User: Target, an Rrf2 family transcriptional regulator from Spirochaetota: MKMKLSTRTRYGLRMLIALAKKFNQGPYQISEISRLEEISEKYLGQISIILRNNGIIESTRGSQGGFYLTKDPALLNLKDIVEILEGDISLVSCSDINGECNRTSQCVTKDIWEEVNNAIKSTLSKYTLQDIVDLSNTKDGEMFYI
Starting antibody Fv: VH: DVQLQESGPSLVKPSQTLSLTCSVTGDSITGGLWSWIRKFPGNRLEYMGYVSYLGYTYYNPSLKSRISITRDTSKNQYYLDLNSVTTEDTATYYCANLINNYWGQGTLVTVSA VL: DIVLTQSPATLSVTPGNSVSLSCRASQSIREMLHWYQQKSHESPRLLIKYADELASGIPSRFRGRGRGTRFRLSINSVETEDFGMYFCQQYQERNYTFGGGTKLEIK

Structure prediction before any mutation:
Amino acid sequence: MKMKLSTRTRYGLRMLIALAKKFNQGPYQISEISRLEEISEKYLGQISIILRNNGIIESTRGSQGGFYLTKDPALLNLKDIVEILEGDISLVSCSDINGECNRTSQCVTKDIWEEVNNAIKSTLSKYTLQDIVDLSNTKDGEMFYI
Amino acid sequence: DVQLQESGPSLVKPSQTLSLTCSVTGDSITGGLWSWIRKFPGNRLEYMGYVSYLGYTYYNPSLKSRISITRDTSKNQYYLDLNSVTTEDTATYYCANLINNYWGQGTLVTVSA
Amino acid sequence: DIVLTQSPATLSVTPGNSVSLSCRASQSIREMLHWYQQKSHESPRLLIKYADELASGIPSRFRGRGRGTRFRLSINSVETEDFGMYFCQQYQERNYTFGGGTKLEIK
Repeated sequence: MKMKLSTRTRYGLRMLIALAKKFNQGPYQISEISRLEEISEKYLGQISIILRNNGIIESTRGSQGGFYLTKDPALLNLKDIVEILEGDISLVSCSDINGECNRTSQCVTKDIWEEVNNAIKSTLSKYTLQDIVDLSNTKDGEMFYI
Repeated sequence: DVQLQESGPSLVKPSQTLSLTCSVTGDSITGGLWSWIRKFPGNRLEYMGYVSYLGYTYYNPSLKSRISITRDTSKNQYYLDLNSVTTEDTATYYCANLINNYWGQGTLVTVSA
Repeated sequence: DIVLTQSPATLSVTPGNSVSLSCRASQSIREMLHWYQQKSHESPRLLIKYADELASGIPSRFRGRGRGTRFRLSINSVETEDFGMYFCQQYQERNYTFGGGTKLEIK
């Protein structure tokens, strides 16, 4: 069991934040996202396939082409984004193919891990993509003076 | 079960501030768009704005100079303040969460001398 | 702001007949449109999500269709409980505007 977010999830979130900052301002070119976020175009391309297949972004072709969000970032919940990029957020999978738990020690603690999983999902559900953009803009506006 | 309930005065005088509270029970005011919407006489609906869990806001541009939406997560409440009201602000005011589609029952506020 | 124009303003129908309500957007909103029903002294009730997706607990006599700028709500075999106001709302972008409504009344 891994207790950290994958590189795909971290970079996927950075891509989505960049797109959200330009929501409804036209497509955002992959080369510009790559330059600003310091993520390779190849890797952004891989991430974009996942996001497009789940209906979060779309692409356009041509010299004015790029990516754009299909929904207002205020309507995109962080829990849903993380589940798309990371997969099921689960510390323990007690069910097997036939629906029975074949690992007795894991079944004994199943309720505890379900409670932890629900807490993780509940915490992620507090935020939307727009909340993250707003938080980012607040921190960018802070000045550090001597 | 999530329930939203509006509270506040039913009569406000012109030029005063209209202040309403939305109390949320059955869930915390986390995630989603905690919104105010009003319905005028004649059945026209207007989206007024939202506050987020972190306190970030969006306001309808037509109200931007007069509206403030705030929240208190410890009380599980969020608030509408609408300044400098006129008789044209007479409406039924709803609190709502648009992501999960929860609506309060609405409260009629009349603005008159 | 995206303007939603609903027509007709009032629609009179005999129970058992079918009706269709129109909502037109001032610019493309793709499928980002919801339909609501509001009866007297009640809060709005979600009927259709994303132009054509029936909301939970809503009877199948309600049907939404459309995309882009033109949307319709159909009610097959109107029942007495269906009379009231119907609103569309767009979710394409903030400000999440509503249409002016259609009153469905008994003929």
Where do they meet?

Model: The heavy chain covers A74, L75 and a largely helical stretch from K126 to T138. The light chain reaches N24, T70, D72, L75 and Q130. H: and L: mark antibody heavy and light residues, numbered sequentially along each chain, while target residues have no prefix. All structures and effects here come from a model's assessment of the interface, not from measurement.

User: What does E to R at position L:93 do?

Model: It is predicted to be severely damaging. L:E93 hydrogen-bonds to N24, whereas the arginine design has no reliable pose. Reversing the charge beside L:R94 may unsettle this loop.

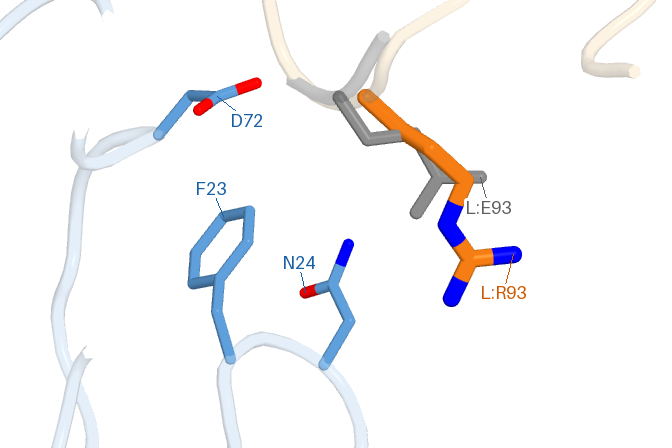
E to R at L:93, overlaid on the earlier pose near F23, N24 and D72, with the old side chain gray, the new orange and target residues blue. The close-ups each come from a single predicted structure, whose polar contacts are dashed; a bond that most other predictions lack is treated as absent in the text.

User: And T to L at position H:30 with Y to W at H:53?

Model: Predicted binding is far weaker. H:T30 only grazes S125 and K126, while H:Y53 hydrogen-bonds to K126 and lies against it and Y127. The model cannot place the new design with confidence, and either larger side chain could be responsible.

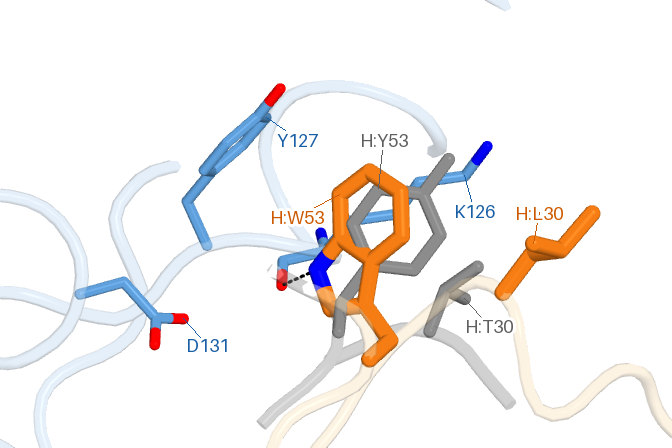
Y to W at H:53 and T to L at H:30, with K126, Y127 and D131.

User: What about T to L at position H:30 with Y to F at L:91?

Model: This pair is also predicted to be severely damaging, leaving the pose uncertain. L:Y91 rests on L75, as phenylalanine could in principle. The recurring H:L30 is a suspect, but is not tested alone.

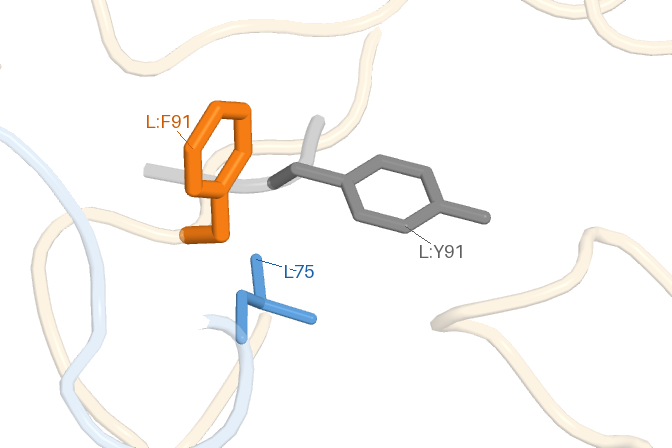
Y to F at L:91, with L75.

User: How about T to S at position H:30 with L to R at H:33?

Model: Predicted binding is much weaker, with no dependable pose. H:T30 is peripheral, but H:L33 meets L75, where a long, charged arginine may fit poorly.

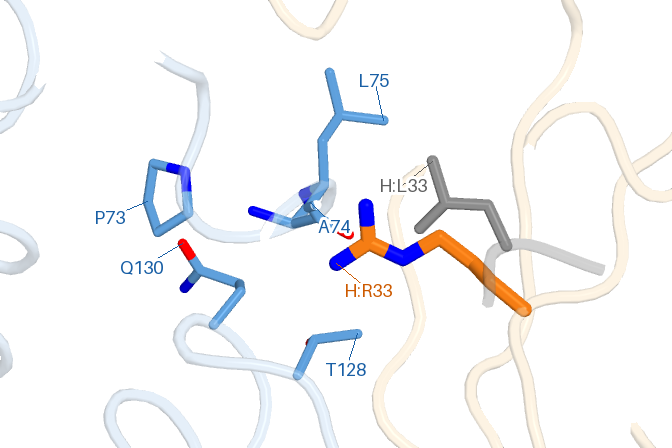
L to R at H:33, overlaid on the earlier pose near A74, L75, T128 and Q130.

User: What happens with Y to F at position H:56?

Model: The substitution is predicted to be advantageous. The ring stays against D134 and L135, giving up the hydrogen bond to T138, so packing seems to matter more than the hydroxyl. This becomes the best design so far, on which further substitutions build.

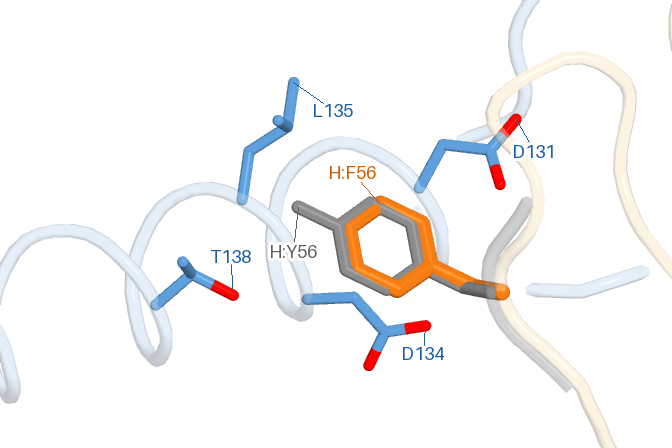
Y to F at H:56, with D131, D134, L135 and T138.

User: And T to S at position H:30 with Y to V at L:91?

Model: Predicted binding is stronger, and both carry forward. H:S30 still skims S125 and K126, L:V91 retains the L75 contact, and H:F56 now packs against T138. Compact valine may suit L75, though the credit cannot be divided. Serine's presence here also casts suspicion on H:R33 in the earlier pair.

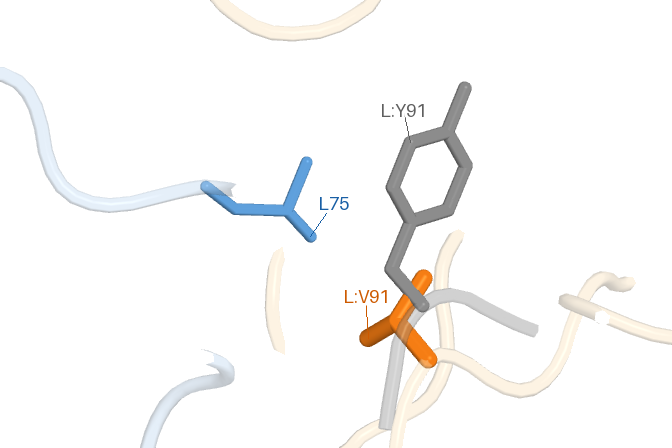
Y to V at L:91, with L75.

User: What about S to T at position H:28 with F to V at H:56?

Model: Together they are predicted to be damaging. H:28 loses its faint touch on S122, and H:V56 keeps D134 but not L135 or T138. The H:S52 hydrogen bond to D131 disappears, as does packing by H:Y50 and L:R94 on A74. Valine is probably too short to replace the ring.

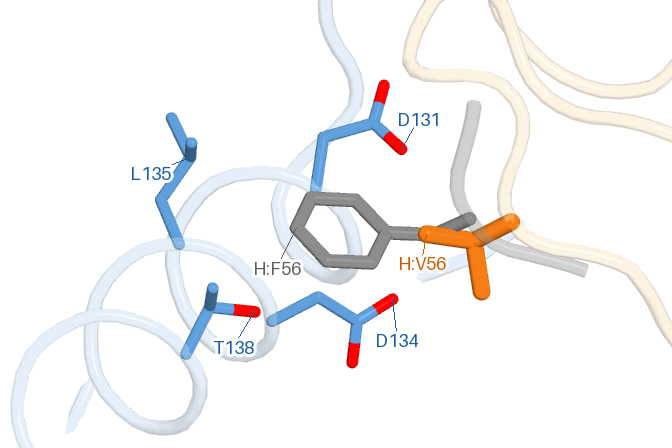
F to V at H:56, with D131, D134, L135 and T138.

User: How do S to G at position H:52 and Y to H at L:96 fare?

Model: Predicted binding is far weaker. H:S52 hydrogen-bonds to D131, while L:Y96 hydrogen-bonds to D72 and packs against it and L75. No credible pose emerges, perhaps because both hydroxyls serving these aspartates are removed.

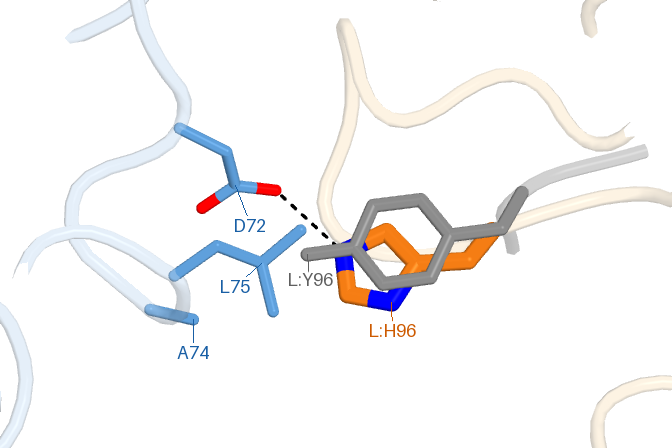
Y to H at L:96, with D72, A74 and L75.

User: And I to D at position H:29 with M to N at L:32?

Model: The pair is predicted to be advantageous and joins the best design so far. L:M32 lies against T70 and K71, whereas L:N32 hydrogen-bonds to the T70 backbone. H:29 stays marginal, brushing S122 and now K126 instead of S125. L:Q92 gains a hydrogen bond to N24, while L:R94 leaves A74. The new bonds may help, as might a negative charge near K126.

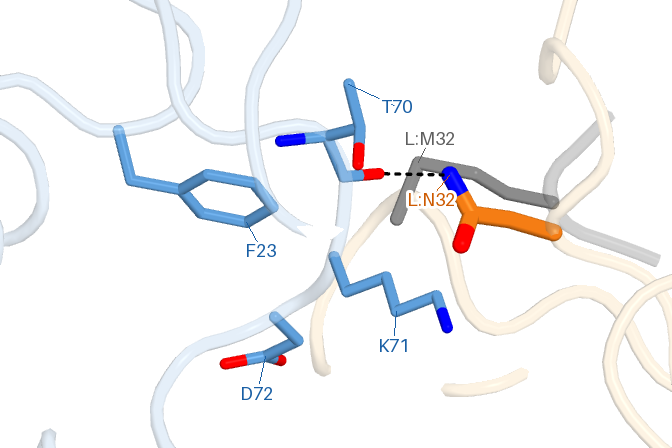
M to N at L:32, with F23, T70, K71 and D72.

User: What about D to G at position H:29 with L to G at H:33?

Model: They are predicted to be tolerated, without gain, so neither is kept. H:G29 remains at the fringe, H:G33 gives up leucine's current contact with A74, and H:L54 leaves D131. Neither original side chain appears essential.

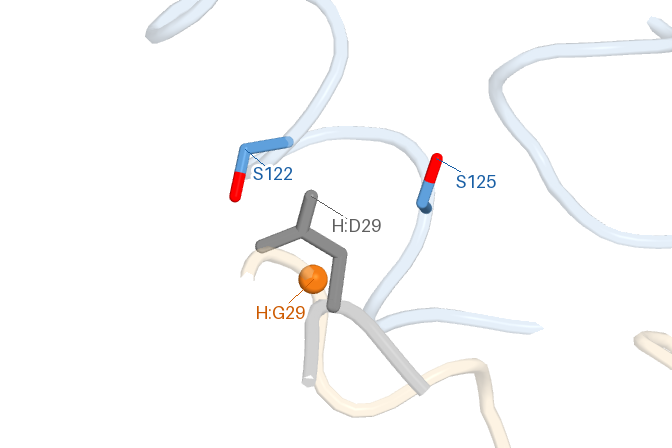
D to G at H:29, with S122 and S125.

User: And Y to K at position H:53 with Y to Q at L:50?

Model: Predicted binding is weaker than for the best design so far. H:K53 loses the ring's contact with Y127 and puts positive charge beside K126, a plausible penalty. L:Q50 trades packing on K71 for a hydrogen bond. L:Q92 loses its bonds to N24, and new contacts from H:L54, L:E93 and L:R94 apparently do not compensate.

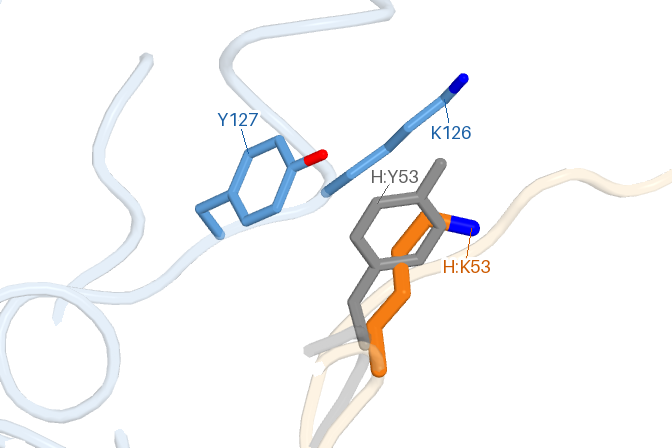
Y to K at H:53, with K126 and Y127.

User: What does G to S at position H:31 do?

Model: Predicted binding is about unchanged, so glycine stays. Its backbone hydrogen bond, now to S125, gives way to glancing contacts with N77, S125 and K126. H:L54 gains L135 while H:L33 loses A74, so the shifts may balance.

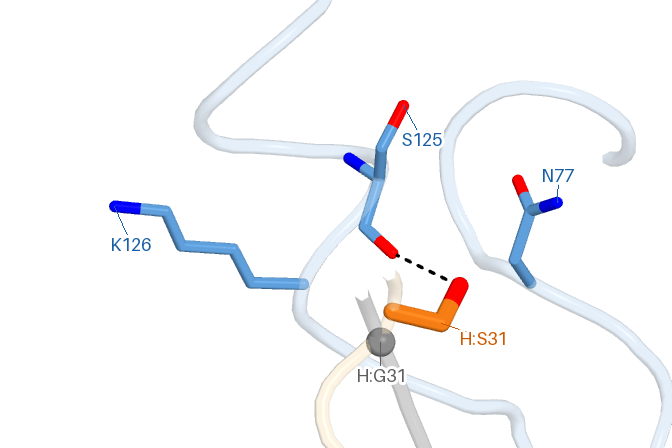
G to S at H:31, with N77, S125 and K126.

User: How about G to Y at position H:32 with Y to F at H:53?

Model: Both together are predicted to be tolerated, but are not adopted. H:Y32 leans on K126, which glycine only brushes. H:F53 preserves packing against K126 and Y127, suggesting the hydroxyl is dispensable here.

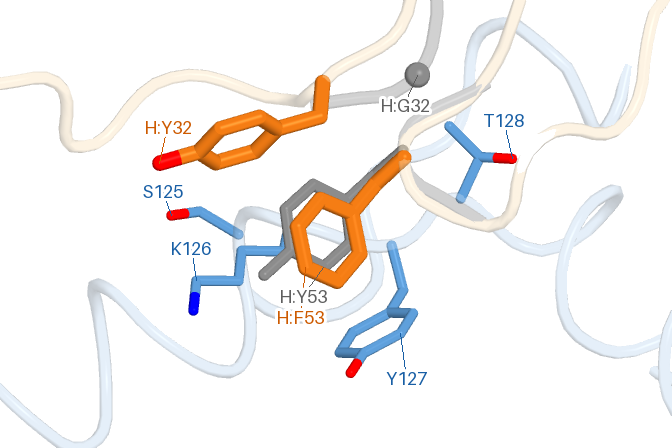
Y to F at H:53 and G to Y at H:32, with S125, K126, Y127 and T128.

User: And D to I at position H:29 with V to Y at L:91?

Model: Restoring these starting residues is predicted to be damaging. H:I29 loses aspartate's light contact with S122 and K126. L:Y91 still meets L75, but L:Y96 no longer does, although H:L54 gains L135. The larger ring may crowd its neighbor.

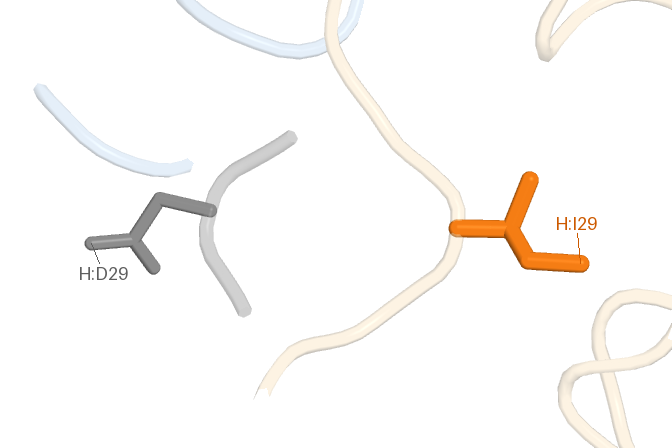
D to I at H:29, with the old binder overlaid on the new pose and no target residue near enough to draw.

User: What about Y to I at position L:50 with V to L at L:91?

Model: Predicted binding is weaker. L:I50 scarcely reaches K71, which tyrosine packs against, while L:L91 keeps L75. L:Q92 loses its backbone bond to N24, though L:E93 and L:R94 gain contacts. Losing the ring or enlarging L:91 could explain the drop.

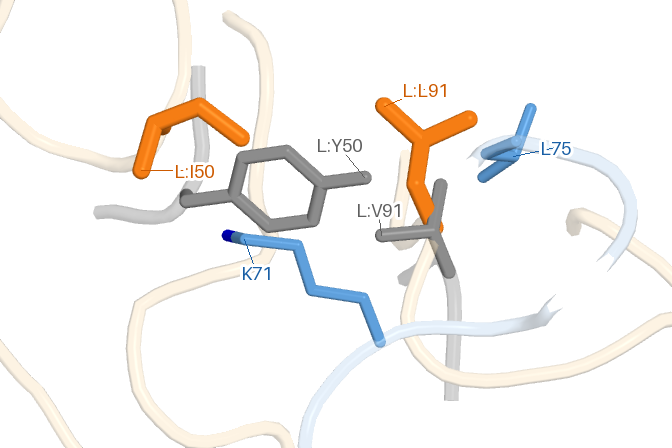
V to L at L:91 and Y to I at L:50, with K71 and L75.

User: And L to F at position H:54?

Model: It is predicted to be tolerated, with no advantage, so leucine stays. H:F54 adds K126 to leucine's contacts with Y127 and D131, but H:Y53 loses Y127. The rings may compete for one surface.

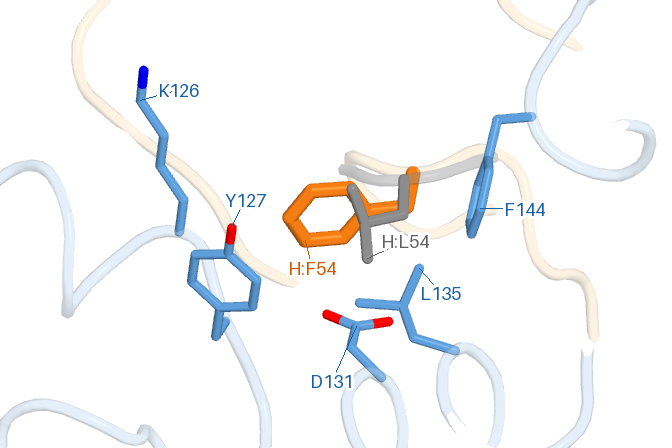
L to F at H:54, with K126, Y127, D131 and L135.

User: Which design is best overall?

Model: It carries H:D29, H:S30, H:F56, L:N32 and L:V91, with a confidently modelled interface and far stronger predicted binding than the start.
Its sequence: VH: DVQLQESGPSLVKPSQTLSLTCSVTGDSDSGGLWSWIRKFPGNRLEYMGYVSYLGFTYYNPSLKSRISITRDTSKNQYYLDLNSVTTEDTATYYCANLINNYWGQGTLVTVSA VL: DIVLTQSPATLSVTPGNSVSLSCRASQSIRENLHWYQQKSHESPRLLIKYADELASGIPSRFRGRGRGTRFRLSINSVETEDFGMYFCQQVQERNYTFGGGTKLEIK

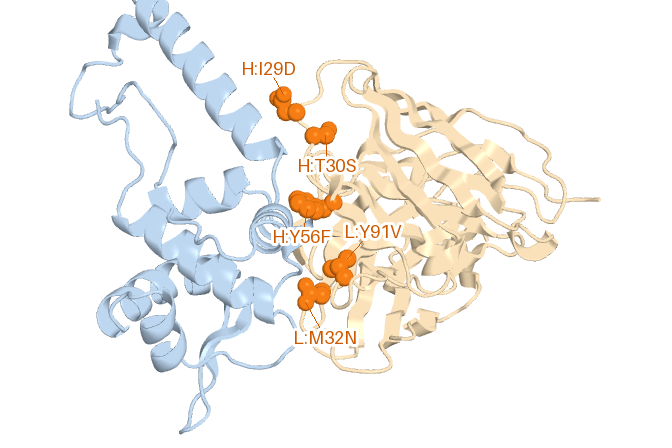
The whole final complex, with the target pale blue, the binder pale orange and side chains that differ from the start as orange spheres.

User: What does this target want from a binder?

Model: The predictions favor nonpolar packing on A74 and L75, supplied by H:Y50, H:I99 and a compact valine at L:91. They favor phenylalanine at H:56 against D134 and L135, tyrosine or phenylalanine at H:53 against K126 and Y127, and leucine or phenylalanine at H:54.

The favored polar contacts are hydroxyls at H:52 and L:96 for D131 and D72, L:R94 for D72 and Q130, and amides at L:32 and L:92 for the T70 backbone and N24. K71 is met by the L:Y50 ring and a salt bridge from L:E53.

The predictions argue against arginine at L:93. More tentatively, since these come in pairs, they suggest avoiding positive charge at H:33 or H:53, leucine at H:30, a small residue at H:56, extra bulk at L:91, and loss of the L:50 ring or the hydroxyls at H:52 and L:96.